Target, a bacterial type II toxin-antitoxin system HicA family toxin: MKLPRDLGGVELARLLCKHFGYRQVNQEGSHMILQTDAPRSHRLSVPAHPVLRPGTLNAILRAVADAKGIAKEDILRHL

Starting antibody Fv: VH: QVQLQESGAEVMKPGASVKISCKATGYTFIDAAMEWMKQRPGGGLEYIGEIYPRDGKTYYNEKFKGKATFTADTSSNTAYMQLSSLTSEDSAVYYCARAKYVTNYWGQGTTLTVSS VL: DIELTQSPATLSVTPGDSVSLSCRASQSIFTVLHWYQQKSHEPPRLLIKYASIRMSGIPSRFSGSGSGTDFTLSINSVETEDFGMYFCGQPNVQMITFGGGTKLEIK

Folding the sequences together gives this model.
Amino acid sequence: MKLPRDLGGVELARLLCKHFGYRQVNQEGSHMILQTDAPRSHRLSVPAHPVLRPGTLNAILRAVADAKGIAKEDILRHL
Amino acid sequence: QVQLQESGAEVMKPGASVKISCKATGYTFIDAAMEWMKQRPGGGLEYIGEIYPRDGKTYYNEKFKGKATFTADTSSNTAYMQLSSLTSEDSAVYYCARAKYVTNYWGQGTTLTVSS
Amino acid sequence: DIELTQSPATLSVTPGDSVSLSCRASQSIFTVLHWYQQKSHEPPRLLIKYASIRMSGIPSRFSGSGSGTDFTLSINSVETEDFGMYFCGQPNVQMITFGGGTKLEIK
Repeated sequence: MKLPRDLGGVELARLLCKHFGYRQVNQEGSHMILQTDAPRSHRLSVPAHPVLRPGTLNAILRAVADAKGIAKEDILRHL
Repeated sequence: QVQLQESGAEVMKPGASVKISCKATGYTFIDAAMEWMKQRPGGGLEYIGEIYPRDGKTYYNEKFKGKATFTADTSSNTAYMQLSSLTSEDSAVYYCARAKYVTNYWGQGTTLTVSS
Repeated sequence: DIELTQSPATLSVTPGDSVSLSCRASQSIFTVLHWYQQKSHEPPRLLIKYASIRMSGIPSRFSGSGSGTDFTLSINSVETEDFGMYFCGQPNVQMITFGGGTKLEIK
């Protein structure tokens, strides 16, 4: 599946919180700090940019996939 | 062109339930969340919540839990909001809105009047 | 929840005037603020996303600025078609909230 080219950071953060068990615990400048406690504790920084650079988006998707024990494609299906 | 067509105006008695529909055309229905908004006389806008038609997951503003229920029918590209136990406080214009990345397309609005 | 406070509640102007509408957030939202226009008997229309990015088809007389808690929508040389309500909205990761609106009306 292709990475979206026009996805913003807030939209990704909402998806992660609504579908993947994260919650926002802080805002540090342009970055939303998300936390999940299941299956293990994981903290993730998502920039609140209108469009995420492909490298940043891919890195976030990989980090979530690893933390949740799922495929990146499972996240992309919600995009 | 993206279009969201809501069902027509409703006049209801207190205690009743109503179901408002929002038919989507011009995009792939499962690719975007559908949000619902309330606008009272005087203009204030409130977010009620949203549904993700791809998997049917719903999220509600705490104020509206127990009041609003969202469903979606992917075979007809239609989202629904049911409002239960109606009171005069539910009299408003209700909008569906498509949220793909940002909320950028709104239905024409459904006026609900609850009177005794 | 993040509260958005819009001011003034009403702006009465003559076509050709330039105006600024204010939206203030109760806590920092970086640049994640959207501006909507609502004309009488119409649904809202998205004008500007992320504080400053004009949507396709929106005239260049509309511009937005701000970051953090203070945001401004500017209309350079108001035209008669611009009269109506203007709302700011923020899509927090959990919750969308809107300001109370500014009515732009003819003097």

The site centers on a target helix bearing V10, E11, A13, R14, C17, K18 and H19, flanked by loop residues D6, L7, A48 and P50 and by R77 on another helix. Binder residues are marked VH or VL and numbered sequentially along each chain. All structures and outcomes here are computed, and none is measured. Each mutant is compared with the parent, the best design up to that point.

The first mutant changes R to S at VH position 54, Y to E at VL position 50 and N to S at VL position 92. The arginine hydrogen-bonds to the target's R77 backbone, the tyrosine to E11, and the asparagine's backbone to R14. The model says these substitutions greatly weaken the interface, and the parent stays. No reliable pose emerges, though a glutamate near the target's E11 plausibly brings repulsion.

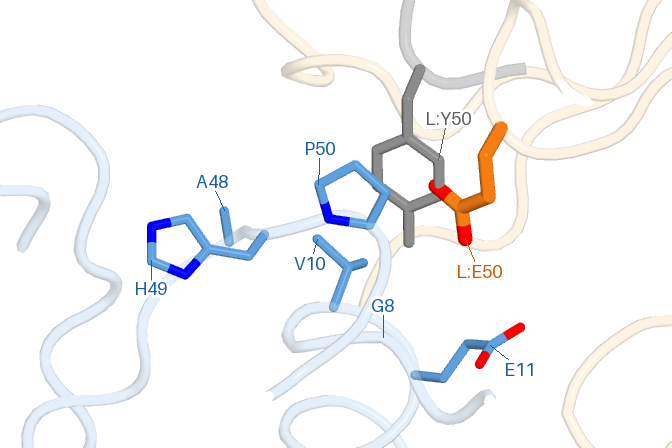
Y to E at VL position 50 near target E11 and P50, with the old side chain gray, the new one orange and target residues blue. These views use one predicted model apiece and draw its polar contacts as dashes; the description keeps to bonds found in a majority of the models.

The next changes Y to R at VH position 52, which lies against target K18 and H19, and Y to L at VH position 101, which covers D6, L7 and E11. Once these are introduced, the Fv becomes a much weaker predicted binder, and both are dropped. Its placement is uncertain. Arginine may sit poorly beside the target's K18, and leucine offers the two acids no polar partner.

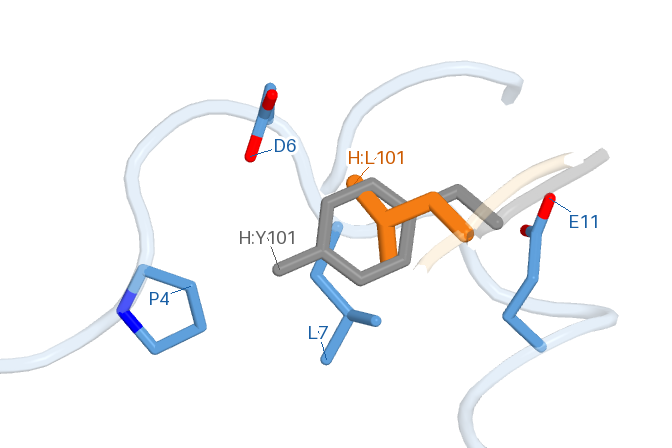
Y to L at VH position 101, with target D6, L7 and E11.

Another mutant combines D to N at VH position 55, Y to F at VH position 101 and N to V at VL position 92. The old residues meet target H19, the D6 to E11 patch and R14, respectively. As for this set, the binder ends up binding far worse in the model, and the parent stands. With no dependable pose, the loss of polar groups is only a possible explanation.

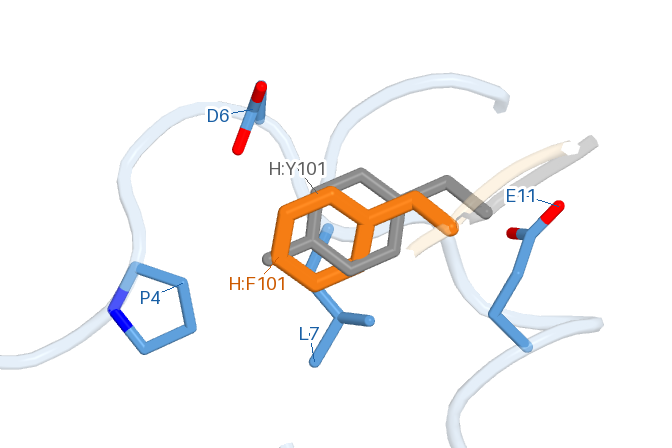
Y to F at VH position 101, with target D6, L7 and E11.

Next come Y to R at VH position 101, P to F at VL position 91 and N to T at VL position 92. The tyrosine covers target D6, L7 and E11, the proline grazes V10 and R14, and the asparagine's backbone bonds to R14. Predicted affinity following these substitutions turns out far higher, and this mutant becomes the parent. VH R101 forms salt bridges with D6 and E11, while VL F91 and T92 keep their predecessors' contacts. VL F30 gains target Q27 and M32, and VL Y50 loses its bond to E11. Charge pairing is the likeliest reason, although no substitution is tested alone.

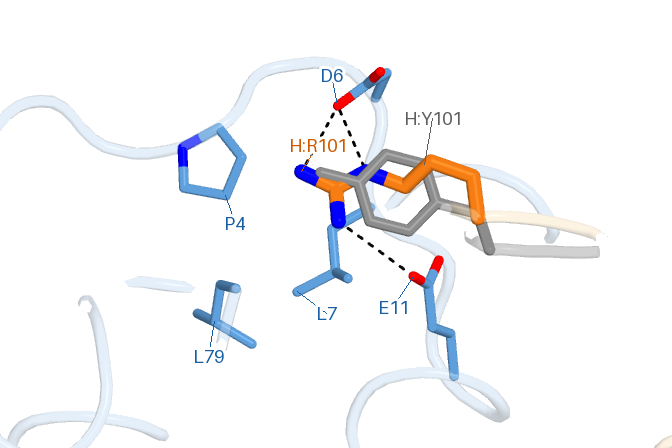
Y to R at VH position 101, with target D6, L7, E11 and L79.

The following mutant has R to W at VH position 101, T to N at VL position 92 and V to Q at VL position 93. The arginine pairs with target D6 and E11, the threonine's backbone bonds to R14, and the valine rests on A13, R14 and Q24. Through these changes, computed affinity falls sharply, so the parent is kept. The pose is unresolved, but tryptophan cannot make the salt bridges, which probably matters.

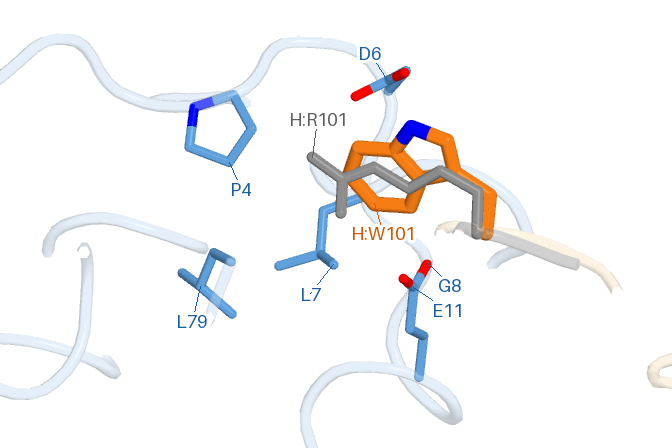
R to W at VH position 101, overlaid on the parent's pose, with target D6, L7 and E11.

Then A to G at VH position 33, which has no stable target contact, accompanies Y to F at VL position 50, which lies against target P50. Applied to this binder, the pair is predicted to be beneficial, and both are carried forward. VH G33 still makes no stable contact, and VL F50 now meets E11. VL F30 and T92 gain target V10 and VH R101 gains L79, while VH R54 loses its bond to R77. The tyrosine hydroxyl, no longer bonded to E11, appears dispensable, and the gain may reflect a small resettling of the interface.

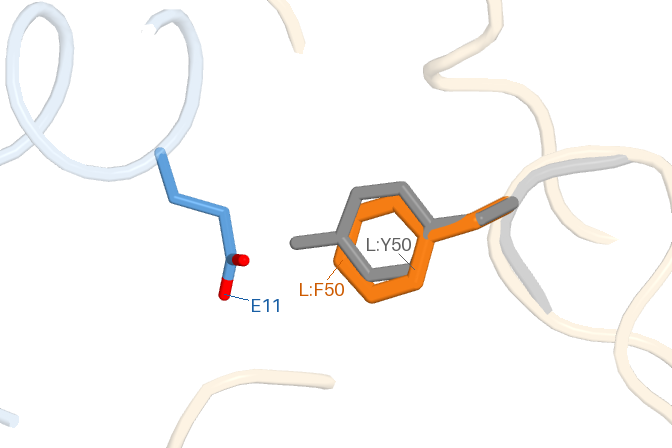
Y to F at VL position 50 beside target E11, with the old binder overlaid on the new pose.

The next pair is T to N at VL position 31, which skims target P50, and I to V at VL position 96, which presses against R14. The model says they strengthen the interface, giving a new parent. VL N31 and V96 touch those same residues only lightly. VL F91 now settles against R14 and VH Y52 reaches H78, while VH E50 loses its salt bridge with R14. The smaller valine may let R14 shift toward the phenyl ring, though the two substitutions cannot be separated.

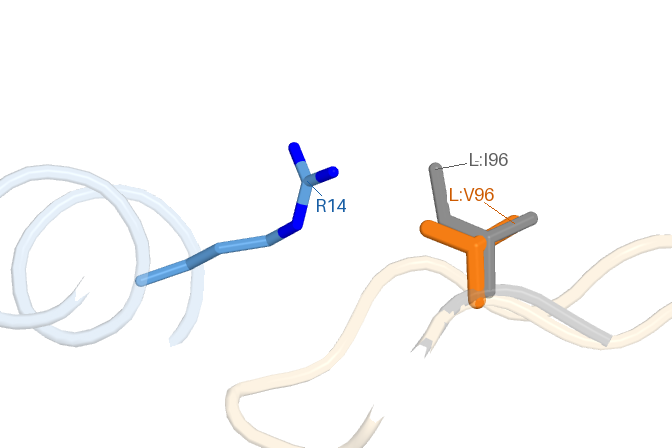
I to V at VL position 96, with target R14.

Staying in VL CDR3, a mutant changes T to P at position 92 and V to L at position 93. The threonine contacts target V10 and bonds to R14, and the valine fits against A13, R14 and C17. With both introduced, the Fv is expected to be a much weaker binder, and neither is kept. VL P92 retains the backbone bond but loses V10, and VL L93 adds Q24. VH K100 loses its bond to the target's R77 backbone. A stiffer, bulkier loop may displace the binder.

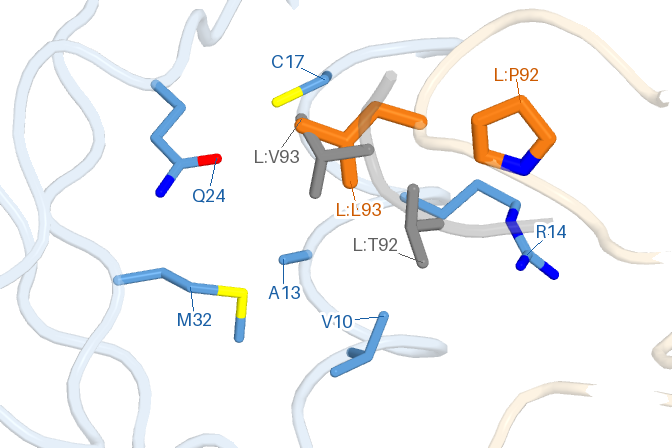
T to P at VL position 92 and V to L at VL position 93, with target V10, A13, R14, C17 and Q24.

Another takes R to L at VH position 101, the partner of target D6 and E11, and F to P at VL position 50, now only brushing E11. As for these, the modelled binder ends up binding far worse, leaving the parent in place. VH L101 touches L7, E11 and L79, and VL P50 makes no lasting contact. A new salt bridge from VL K49 to D6 apparently does not compensate, suggesting that filling the space at VH position 101 is not enough.

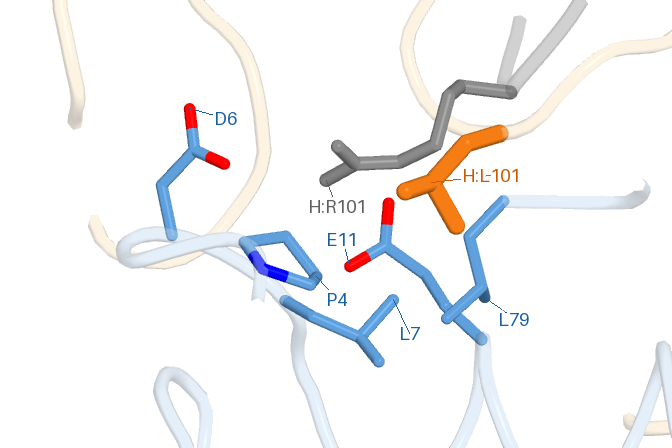
R to L at VH position 101, with target D6, L7, E11 and L79.

R to H at VH position 101, facing the same acids, is next paired with F to D at VL position 91, which lies against target R14. Predicted affinity turns out far lower, and the parent is retained. Aspartate might in principle pair with R14, but no trustworthy pose forms. Histidine, short and mostly neutral, is probably a poor stand-in for arginine.

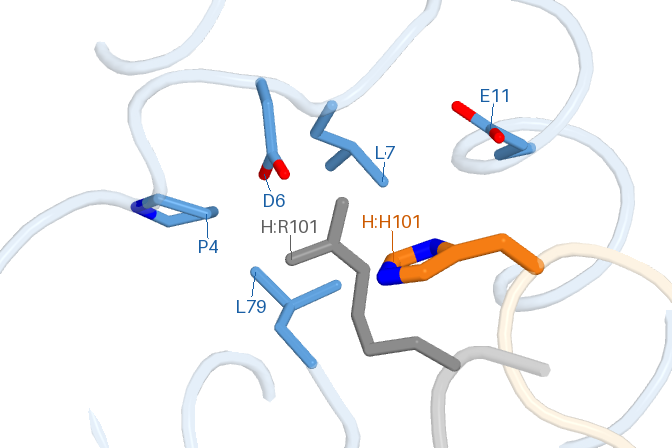
R to H at VH position 101, with target D6, L7 and E11.

The same R to H at VH position 101 is then combined with F to T at VL position 91, again altering the partners of target D6, E11 and R14. Modified this way, the binder's computed affinity falls steeply, and the parent stays. The pose is again uncertain. The aspartate is therefore not needed for a loss, though both mutants remove the arginine and the phenyl ring together.

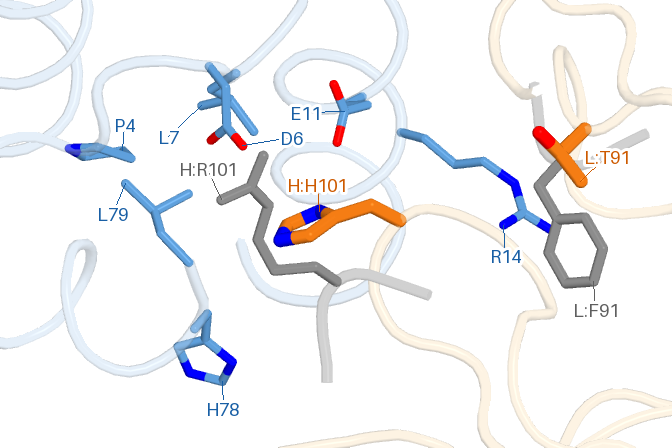
R to H at VH position 101 and F to T at VL position 91, with target D6, E11 and R14.

A further mutant changes R to S at VH position 54, which touches the like-charged target R77, and R to T at VH position 101, which bridges D6 and E11. The combination is predicted to be highly detrimental and is set aside. The model cannot place it reliably. Any relief of repulsion near R77 is probably outweighed by the lost salt bridges.

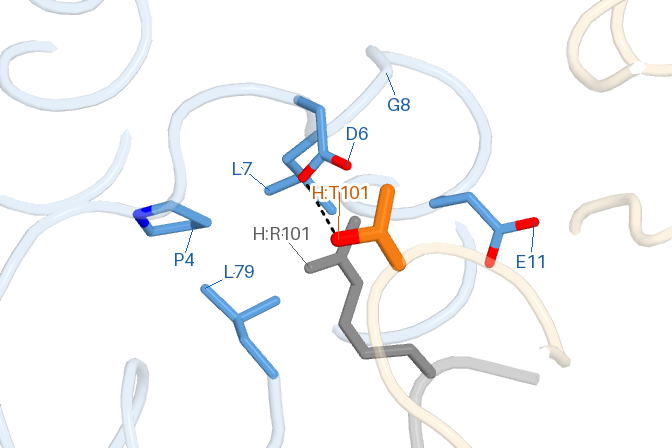
R to T at VH position 101, with target D6, L7 and E11.

Next are Y to F at VH position 59, N to V at VL position 31 and F to V at VL position 50. The tyrosine leans on target K18, while the other two lightly touch P50 and E11, respectively. The model says this set greatly weakens the interface, so the parent holds. VL V31 sits more firmly against P50, but VH F59 and VL V50 have no steady contact. Losing the K18 contact or the ring beside E11 could be responsible.

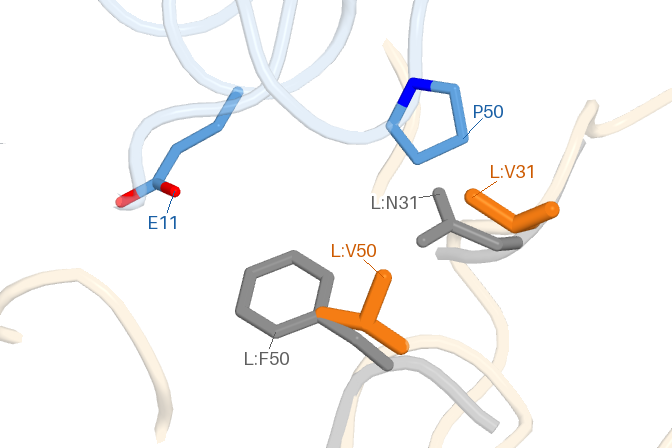
N to V at VL position 31 and F to V at VL position 50, with target E11 and P50.

R to T at VH position 101, beside the target's acids, also appears with F to Y at VL position 30, which contacts V10 and A48. Once both are in, the Fv becomes a far weaker predicted binder, and they are discarded. No convincing pose results. The missing arginine could account for this, so the added hydroxyl cannot be judged.

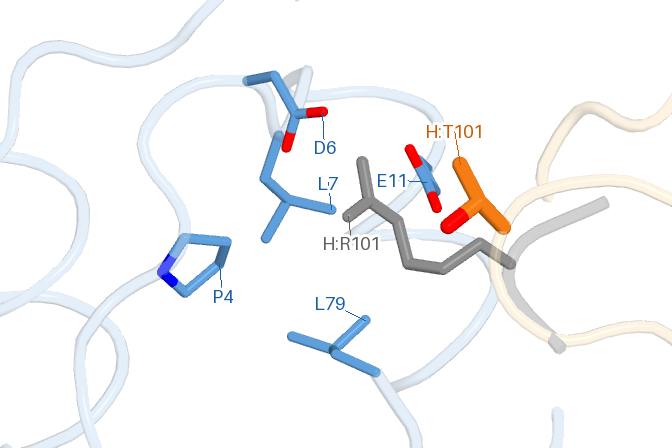
R to T at VH position 101, overlaid on the parent's pose, with target D6, L7 and E11.

Another mutant carries Y to F at VH position 52, F to G at VL position 91 and V to I at VL position 96. The tyrosine contacts target H19 and H78, the phenylalanine lies on R14, and the valine grazes it. With these, the binder ends up binding far worse in the prediction, and the parent remains. VH F52 trades H78 for K18. VL I96 meets R14, but VL G91 scarcely does. VH E35 loses its salt bridge with R14 and VH K100 its bond to R77, suggesting that the surroundings of R14 are disturbed and the binder shifts.

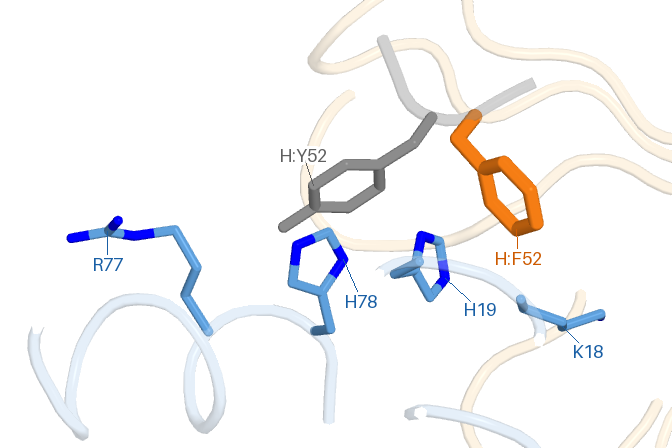
Y to F at VH position 52, with target K18, H19, R77 and H78.

The best design overall comes from the seventh mutant and is predicted to bind far better than the start, with a confidently modelled interface. It carries G33 and R101 in VH, and N31, F50, F91, T92 and V96 in VL.

Final sequence: VH: QVQLQESGAEVMKPGASVKISCKATGYTFIDAGMEWMKQRPGGGLEYIGEIYPRDGKTYYNEKFKGKATFTADTSSNTAYMQLSSLTSEDSAVYYCARAKRVTNYWGQGTTLTVSS VL: DIELTQSPATLSVTPGDSVSLSCRASQSIFNVLHWYQQKSHEPPRLLIKFASIRMSGIPSRFSGSGSGTDFTLSINSVETEDFGMYFCGQFTVQMVTFGGGTKLEIK

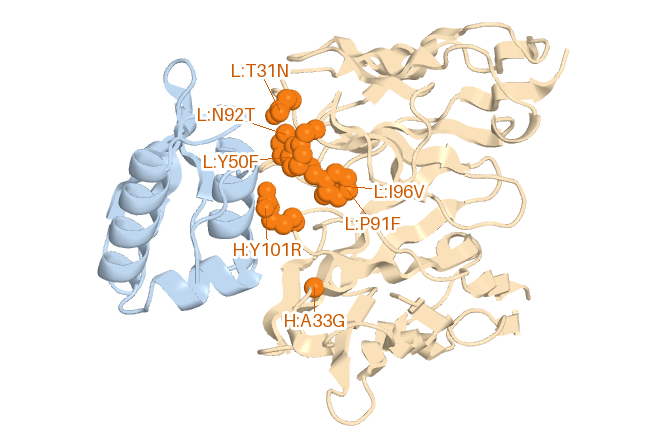
The final complex, with the target pale blue, the binder pale orange and side chains that differ from the start as orange spheres.

The predictions favor, above all, a long, positively charged side chain at VH position 101 to pair with target D6 and E11. Target R14 is best served by an acid at VH position 35, a phenyl ring at VL position 91, the backbone of VL T92 and a compact valine at VL position 96. Hydrophobic VL F30, V32 and V93 cover the target's V10, A48, A13 and C17. Across the site, VH E50 pairs with K18, VH Y52 and Y59 contact H19, H78 and K18, and VH K100 bonds to the R77 backbone.

The predictions argue against replacing VH R101 with a neutral residue, giving up the rings at VL positions 50 and 91, removing the tyrosines at VH positions 52 and 59, or combining proline and leucine at VL positions 92 and 93. Every mutant carries several substitutions, so each preference is an inference, best supported at VH position 101.